The target is a RiboL-PSP-HEPN domain-containing protein from Alphaproteobacteria.

Target sequence: MPLSLVLVDELIAARCNLHGGNPGAPRRLNDGSHEGRALNRACVVMLSSSLQAFVGEVFLACSEKAFGRTLNGDERKDYIATWSRWGNPSDANIITLFRRLGVHDVFDGLSWQGQASETLKSNFDRINQVRNRIAHGAEITVDGAPYALRLGNITRWRNIANTFGERFEAHALGKFE

Starting binder sequence: NELLEALKIIMILLAGAILFAAKKLKKEEEDDDKKDFYETIGVSASEIGDYFKKNDYDDGLDYFKEEIEVIKDAAKN

Predicted structure:
Amino acid sequence: MPLSLVLVDELIAARCNLHGGNPGAPRRLNDGSHEGRALNRACVVMLSSSLQAFVGEVFLACSEKAFGRTLNGDERKDYIATWSRWGNPSDANIITLFRRLGVHDVFDGLSWQGQASETLKSNFDRINQVRNRIAHGAEITVDGAPYALRLGNITRWRNIANTFGERFEAHALGKFE
Amino acid sequence: NELLEALKIIMILLAGAILFAAKKLKKEEEDDDKKDFYETIGVSASEIGDYFKKNDYDDGLDYFKEEIEVIKDAAKN
Repeated sequence: MPLSLVLVDELIAARCNLHGGNPGAPRRLNDGSHEGRALNRACVVMLSSSLQAFVGEVFLACSEKAFGRTLNGDERKDYIATWSRWGNPSDANIITLFRRLGVHDVFDGLSWQGQASETLKSNFDRINQVRNRIAHGAEITVDGAPYALRLGNITRWRNIANTFGERFEAHALGKFE
Repeated sequence: NELLEALKIIMILLAGAILFAAKKLKKEEEDDDKKDFYETIGVSASEIGDYFKKNDYDDGLDYFKEEIEVIKDAAKN
């Protein structure tokens, strides 16, 4: 099952439409924030939600391979229930999820030109930190320092997620060969 | 003042040149991760240029400094 970024891309397009459809700076507001900050935040939340759903489907596919059979609807629901309720797609949570199937670190060996496995894990951690700050209505920080959430970061994370989405399922299934 | 308006115009032109260069580098690049990096530079340059058009010079400089951090972050990650 492929990772879908359609809703993320629609939000990015809406953010760009504040400037006539191109990347541009929204107006500065009286409180010092910028017009469009809610759309930037929505992009991160939607990206995180899309990644969560994708990882869950890959986990179920890996579960079926590990068990040597298909899971029925009730079994699928029961087996993934914790991930569906609490599984934010940080690197640590994704690793913990796949440990249920005997894989120590599902990110091991997942890399591409310019993106080592450790860099990929760091990006998932950073996306999750930002997502958590947004969910709590808090100032956006990464590793305790203020972080400027801009269309540039969002575009970078979207593109990393896209490549992850193209490669992760085959990679994860390969752990059960 | 007149000096600040001239500096603002210079920054707008510089941002446009960076955007043009980023688009050209992205088109010529074969490495997908580098293409994505050049796309990030292009997005930041576009926002910097537009910000200077809409705001005074000092606010533009503050925004520019934050966008440089976005670019540096993308280069590391």

Every structure and outcome here is computed, and none has been confirmed by experiment.

In the binder's third helix, Tyr63 packs on target Ala25 and Arg150, and Val70 on target Arg150, Gly152 and Asn153. What happens to binding with the replacements Tyr63 to Phe and Val70 to Phe?

Prediction: It likely drops sharply, and no reliable pose emerges. A ring may be too bulky for the valine's place, though the lost tyrosine hydroxyl could also matter. The starting design remains the running best.

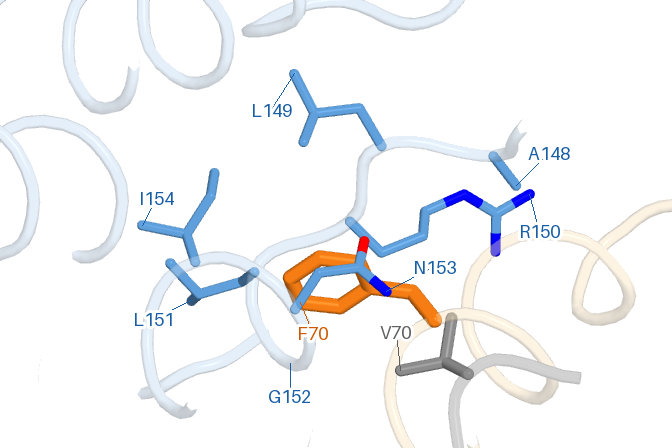
Val70 to Phe, overlaid on the earlier pose near target Arg150, Gly152 and Asn153, with the old side chain gray, the new one orange and target residues blue. The close-ups each come from a single predicted structure, whose polar contacts are dashed; a bond that most other predictions lack is treated as absent in the text.

Binder Asp32, in the second helix, has no steady contact, while Asp73, in the third, forms a salt bridge with target Arg126 and a hydrogen bond with target Tyr147. Does binding go down after Asp32 to Lys and Asp73 to Glu?

Prediction: Yes, steeply, and the binder cannot be placed with confidence. Added positive charge may suit this arginine-rich surface poorly, but either replacement could be responsible.

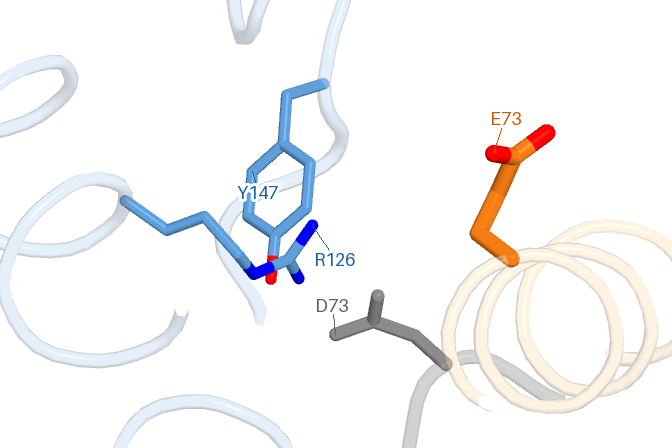
Asp73 to Glu, overlaid on the earlier pose beside target Arg126 and Tyr147.

Does Asp32 to Lys cost anything when paired with Asp36 to Asn? Binder Asp32 has no regular partner, and Asp36, a turn along the helix, rests on target Asn159.

Prediction: Yes, the pair loses much of the binding and leaves the pose uncertain. Both designs containing Lys32 fare badly, which casts suspicion on it without isolating it.

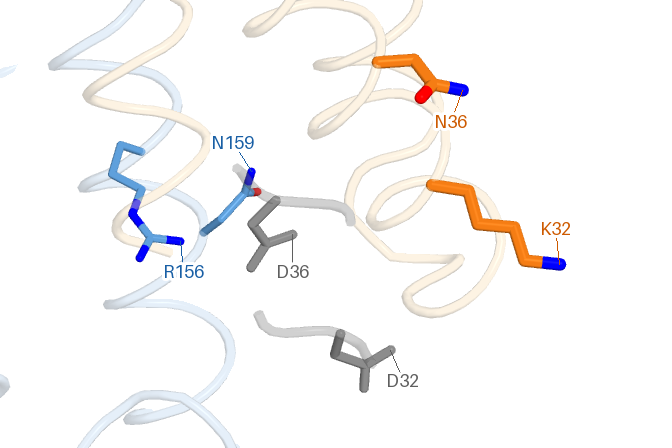
Asp36 to Asn and Asp32 to Lys, overlaid on the earlier pose near target Arg156 and Asn159.

Binder Asp33 packs on target Gly114 and holds target Arg156 through a salt bridge and a backbone hydrogen bond. Asp36 meets target Asn159, and Asp73 target Arg126 and Tyr147. Is it worth combining Asp33 to Ser, Asp36 to Asn and Asp73 to Glu?

Prediction: Probably not; binding is expected to fall a long way. With no trustworthy pose, contacts cannot explain why.

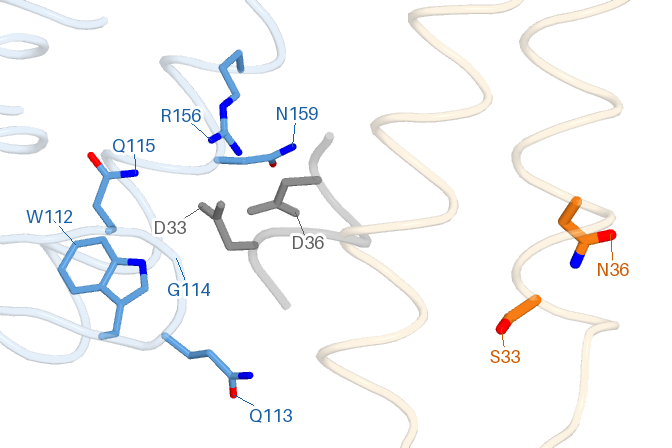
Asp33 to Ser and Asp36 to Asn, overlaid on the earlier pose near target Gly114, Arg156 and Asn159.

Binder Asp33 still lies against target Gly114 and Arg156, and Asp36 against target Asn159. True or false: relative to the running best, Asp33 to Ser and Asp36 to Asn alone would favor binding.

Prediction: True, and this becomes the running best. Ser33 gives up Arg156 but keeps Gly114 and hydrogen-bonds to the backbone of target Gln113. Asn36 packs on target Arg156 and Asn159, hydrogen-bonding to the former's backbone and to the latter. Binder Asn77 loses its backbone hydrogen bond to target Gln115.

An amide can donate hydrogen bonds as well as accept them, which may help at position 36, though the two replacements share the credit. The previous design differs only by Glu73, so that residue is harmful in this setting.

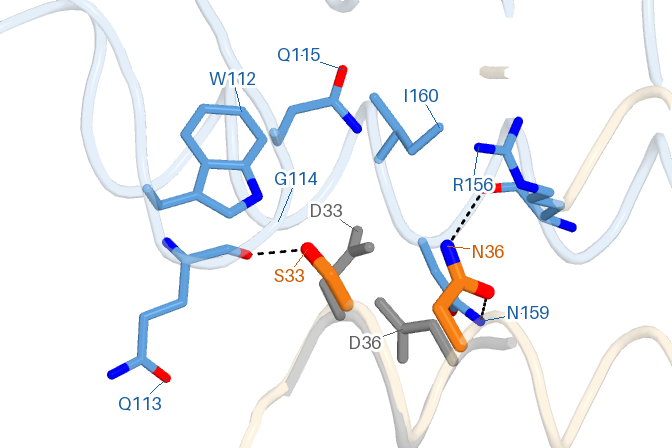
Asp33 to Ser and Asp36 to Asn with target Gln113, Gly114, Arg156 and Asn159.

In the binder's second helix, Val43 packs on target Pro23, Leu151 and Gly152, and Asp50 touches target Gly24 and hydrogen-bonds to the Ala25 backbone. Binder Asp73 pairs with target Arg126 and Tyr147. Are Val43 to Ala, Asp50 to Gln and Asp73 to Gly harmful or helpful?

Prediction: Very harmful, with no dependable pose. Alanine probably underfills the nonpolar patch, while glycine removes a salt bridge and may loosen the helix.

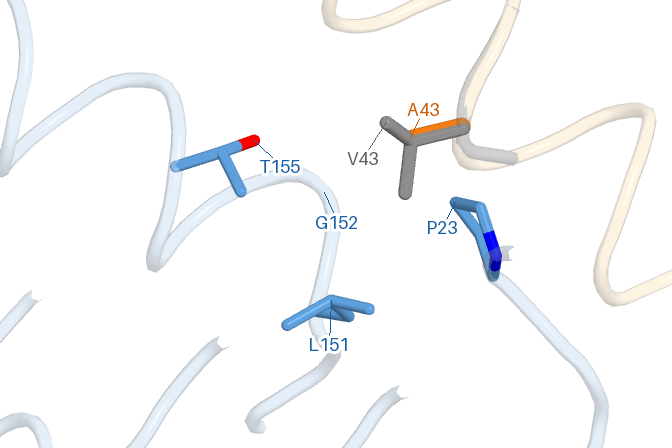
Val43 to Ala, overlaid on the earlier pose among target Pro23, Leu151, Gly152 and Thr155.

Binder Asp31, in a loop, touches target Gln113, Ser33 meets target Gln113 and Gly114, and Glu67 forms a salt bridge with target Arg150. What happens to binding with Asp31 to Tyr, Ser33 to Gln and Glu67 to Trp?

Prediction: It likely falls heavily, and the complex is left unresolved. All three side chains grow and two acids disappear, so crowding and lost charge pairing are both plausible.

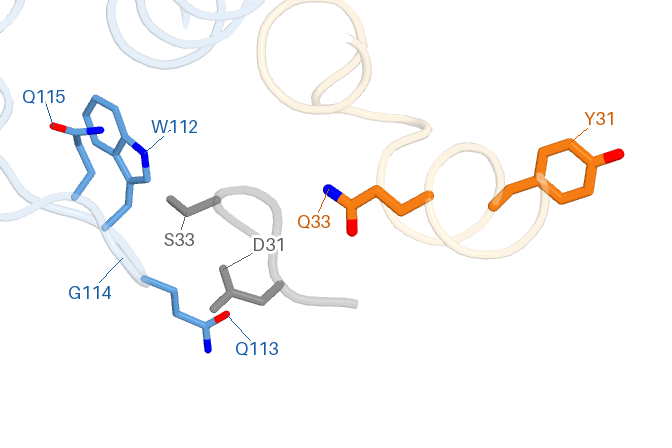
Ser33 to Gln and Asp31 to Tyr, overlaid on the earlier pose along target Trp112 to Gln115.

Binder Ala17, in the first helix, and Lys65, in the third, make no steady target contact, while Asp73 engages target Arg126 and Tyr147. Does binding go down after Ala17 to Ile, Lys65 to Leu and Asp73 to Glu?

Prediction: No, it goes up, and all three replacements enter the running best. Glu73 keeps the aspartate's partners, adds a salt bridge to target Arg156, and packs on Tyr147 and Arg156. Binder Val43 gains target Thr155, while Ala74 slips away from Arg156.

Glutamate's extra reach seems useful, yet it hurt the same design without Ile17 and Leu65. Neither of those holds the target, so one or both may help by steadying the binder's helices.

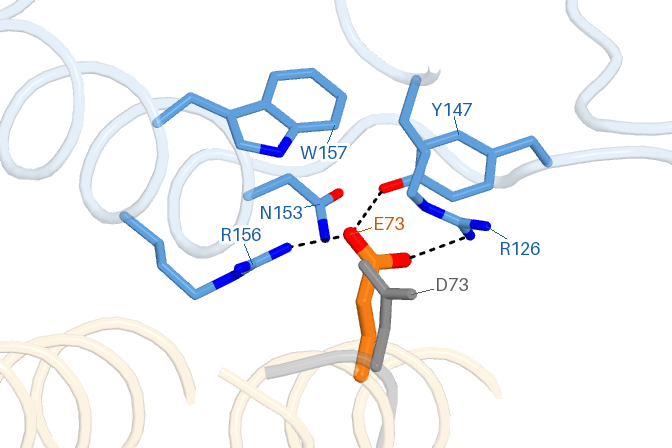
Asp73 to Glu with target Arg126, Tyr147 and Arg156.

Binder Asp59 forms a salt bridge with target Arg28, Tyr63 lies on target Ala25 and Arg150, and Ala74 only grazes target Arg156. Do Asp59 to Ile, Tyr63 to Trp and Ala74 to Asn cost any binding?

Prediction: Yes, a great deal, and no convincing pose remains. Isoleucine cannot pair with arginine, and tryptophan may overfill the tyrosine's space.

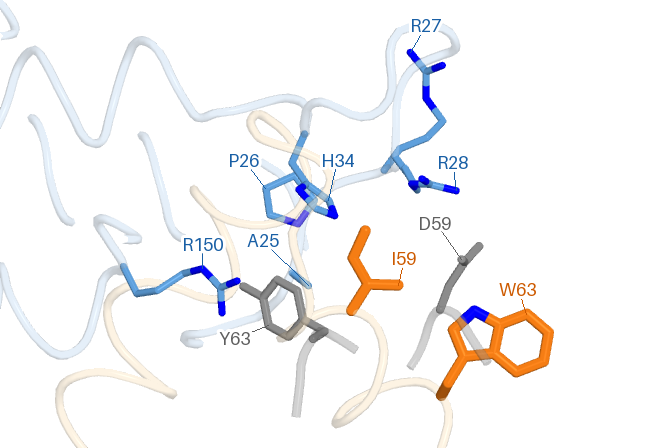
Tyr63 to Trp and Asp59 to Ile, overlaid on the earlier pose near target Ala25, Arg28 and Arg150.

Binder Ser33 now hydrogen-bonds to the backbone of target Gln113 and Gly114, Glu67 pairs with target Arg150, and Glu73 spans target Arg126, Tyr147 and Arg156. Are Ser33 to Asp, Glu67 to Asn and Glu73 to Asp worth making?

Prediction: Probably not; a large loss is expected, with no settled pose. Two replacements restore starting residues, while Asn67 removes a charge facing Arg150, and their effects cannot be separated.

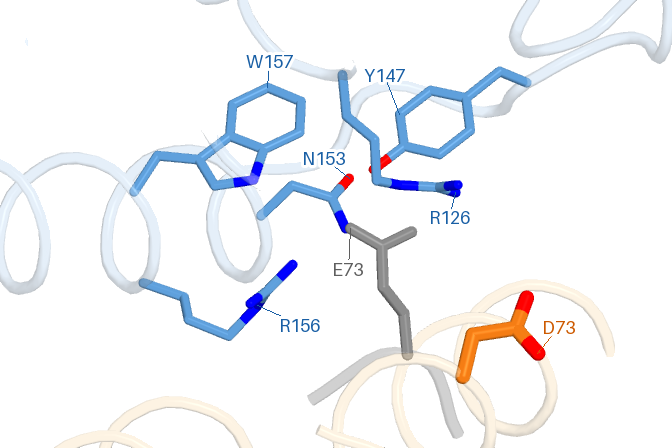
Glu73 to Asp, overlaid on the earlier pose near target Arg126, Tyr147 and Arg156.

Binder Asn36 hydrogen-bonds with target Arg156 and Asn159, Asp50 meets target Gly24 and Ala25, and Glu66 packs and pairs with target Arg150. True or false: Asn36 to His, Asp50 to Ser and Glu66 to Asp would favor binding.

Prediction: False; they strongly disfavor it, and the pose shifts. His36 merely packs on Asn159, Ser50 retains the bond to the Ala25 backbone, and Asp66 keeps its salt bridge without the packing. Binder Asp31 and Ser33 lose contacts with target Gln113 and Gly114. New contacts from binder Glu47, Tyr63 and Val70 apparently cannot make up for loosening this end of the interface.

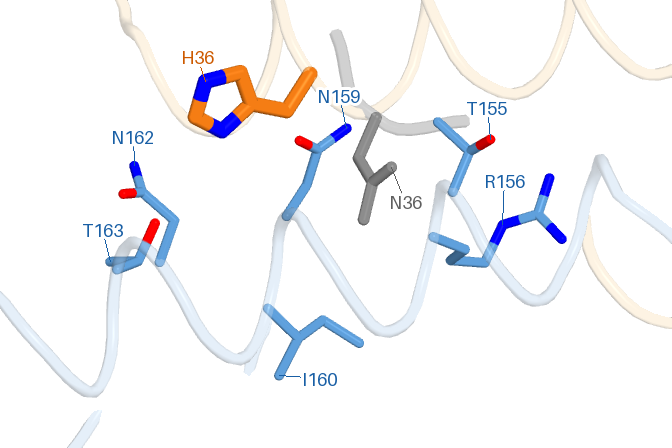
Asn36 to His near target Thr155, Arg156 and Asn159.

Binder Asp31 touches target Gln113, Glu39 packs on target Thr155 and hydrogen-bonds to target Asn159, and Tyr63 covers target Ala25 and Arg150. Are Asp31 to Glu, Glu39 to Met and Tyr63 to Glu harmful or helpful?

Prediction: Severely harmful, leaving the binder's placement in doubt. Methionine is a poor hydrogen-bond partner, and glutamate lacks the tyrosine's broad packing face; either could contribute.

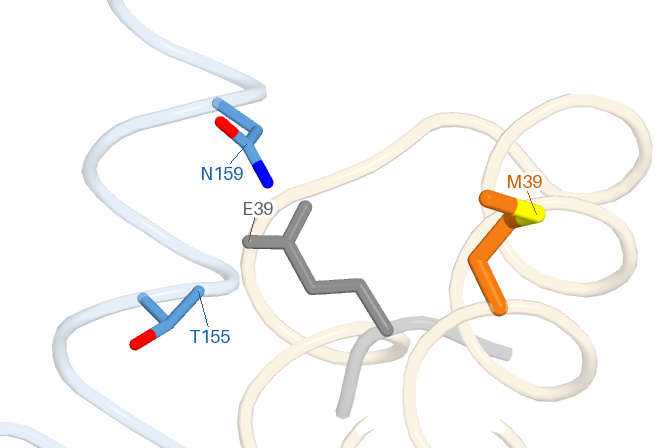
Glu39 to Met, overlaid on the earlier pose beside target Thr155 and Asn159.

What happens to binding with Ser33 to Pro and Ala74 to Asn? Binder Ser33 bonds to the backbone of target Gln113 and Gly114, while Ala74 just brushes target Arg156.

Prediction: It likely plunges, and no credible pose is found. Proline has no hydroxyl or backbone NH to donate a hydrogen bond, but Asn74 appears in an earlier poor design too and may share the blame.

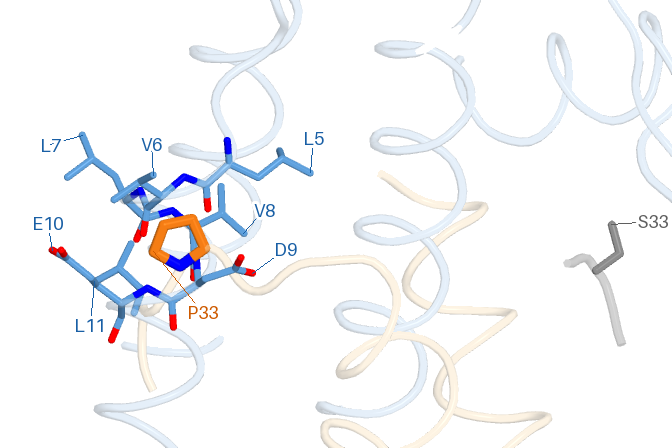
Ser33 to Pro, overlaid on the earlier pose, with target Leu5 to Leu11 drawn.

Binder Glu47 forms a salt bridge with target Arg15 and packs on target Pro23 and Gly24, while Asp50 meets target Gly24 and Ala25. Does binding go down after Glu47 to Asp and Asp50 to Pro?

Prediction: Yes, drastically, with no clear pose. The shorter acid may fall short of Arg15, and a proline inside the second helix probably distorts it.

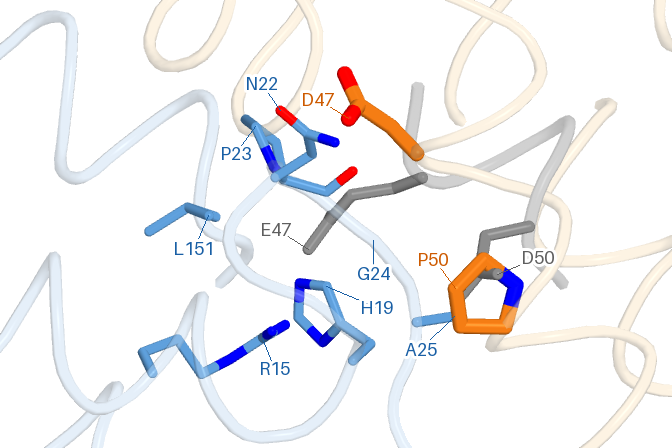
Glu47 to Asp and Asp50 to Pro, overlaid on the earlier pose near target Arg15, Pro23, Gly24 and Ala25.

Binder Asp50 sits against target Gly24 and Ala25, Glu67 pairs with target Arg150, and Val70 rests on target Arg150, Gly152 and Asn153. Is there a cost to Asp50 to Glu, Glu67 to Ser and Val70 to Leu?

Prediction: Yes, a heavy one, and the pose is unreliable. Every design that removes Glu67 or enlarges Val70 fares badly, suggesting that charge and snug fit matter around Arg150, though neither is tested alone.

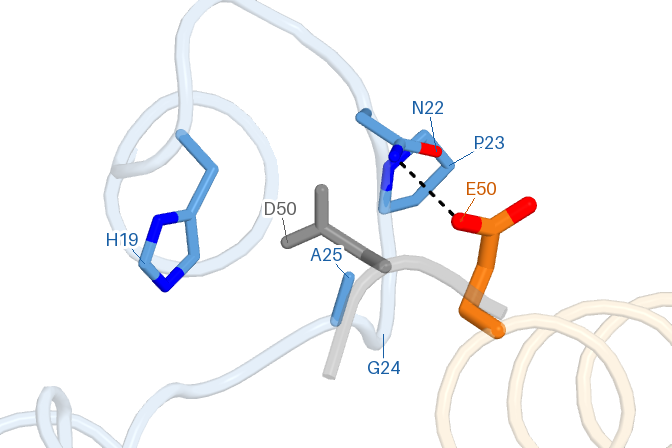
Asp50 to Glu beside target Pro23, Gly24 and Ala25.

Binder Asn55, in a loop, hardly reaches target Arg28. Tyr63 packs on target Ala25 and Arg150, and Glu73 on target Tyr147 and Arg156 while pairing with Arg126 and Arg156. Is it worth trying Asn55 to Asp, Tyr63 to Phe and Glu73 to Asp?

Prediction: Probably not; binding is expected to weaken greatly. Asp55 finds no steady partner, Phe63 trades Ala25 for target Pro26, and Asp73 keeps the salt bridges and hydrogen bond but loses the packing. Binder Ser33 and Tyr51 lose hydrogen bonds to target Gln113 and His34, and Glu67 stops packing on Arg150. Salt bridges alone seem insufficient.

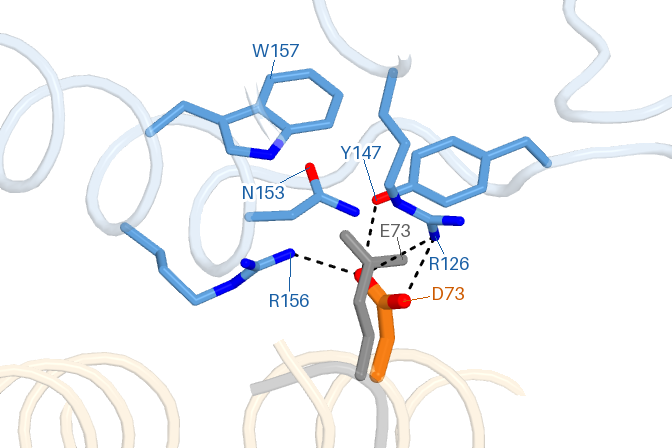
Glu73 to Asp with target Arg126, Tyr147 and Arg156.

Binder Asn36 bonds to target Arg156 and Asn159, Tyr51 packs on target Ala25 and hydrogen-bonds to target His34, and Tyr63 lies on Ala25 and target Arg150. True or false: Asn36 to Phe, Tyr51 to Ser and Tyr63 to Glu would favor binding.

Prediction: False; binding suffers greatly and no firm pose appears. Phenylalanine cannot make the amide's hydrogen bonds, and losing both tyrosines probably uncovers Ala25.

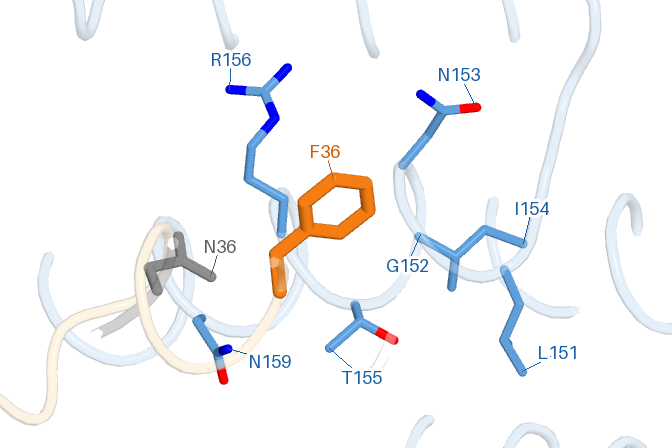
Asn36 to Phe, overlaid on the earlier pose near target Thr155, Arg156 and Asn159.

The best design overall carries Ala17 to Ile, Asp33 to Ser, Asp36 to Asn, Lys65 to Leu and Asp73 to Glu. It is predicted to bind far better than the start, with a confidently modelled interface.

Final binder sequence: NELLEALKIIMILLAGIILFAAKKLKKEEEDDSKKNFYETIGVSASEIGDYFKKNDYDDGLDYFLEEIEVIKEAAKN

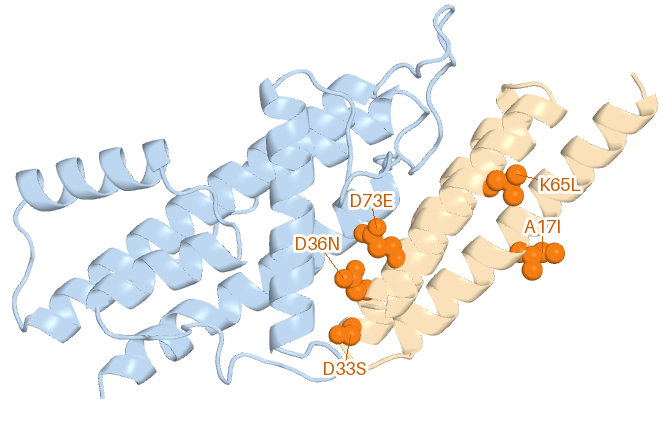
The final complex, with the target pale blue, the binder pale orange and side chains that differ from the start as orange spheres.

For this target, the predictions favor acids on the binder's second and third helices facing its arginines: Glu47 for Arg15, Asp59 for Arg28, Glu66 and Glu67 for Arg150, and Glu73 for Arg126 and Arg156. Glu73 is favored only alongside Ile17 and Leu65. Neutral, polar Ser33 and Asn36 suit the target backbone at Gln113, Gly114 and Arg156, with binder Glu39 joining Asn36 at target Asn159. Compact valines at binder positions 43 and 70 fit around target Gly152, while binder Asp50, Tyr51 and Tyr63 hold the target loop around Ala25.

The predictions argue against removing those acids or tyrosines, adding bulk at binder positions 36 or 70, placing lysine at 32, or putting proline in the second helix. These warnings come from combined replacements, so they apply more firmly to the combinations than to any single residue.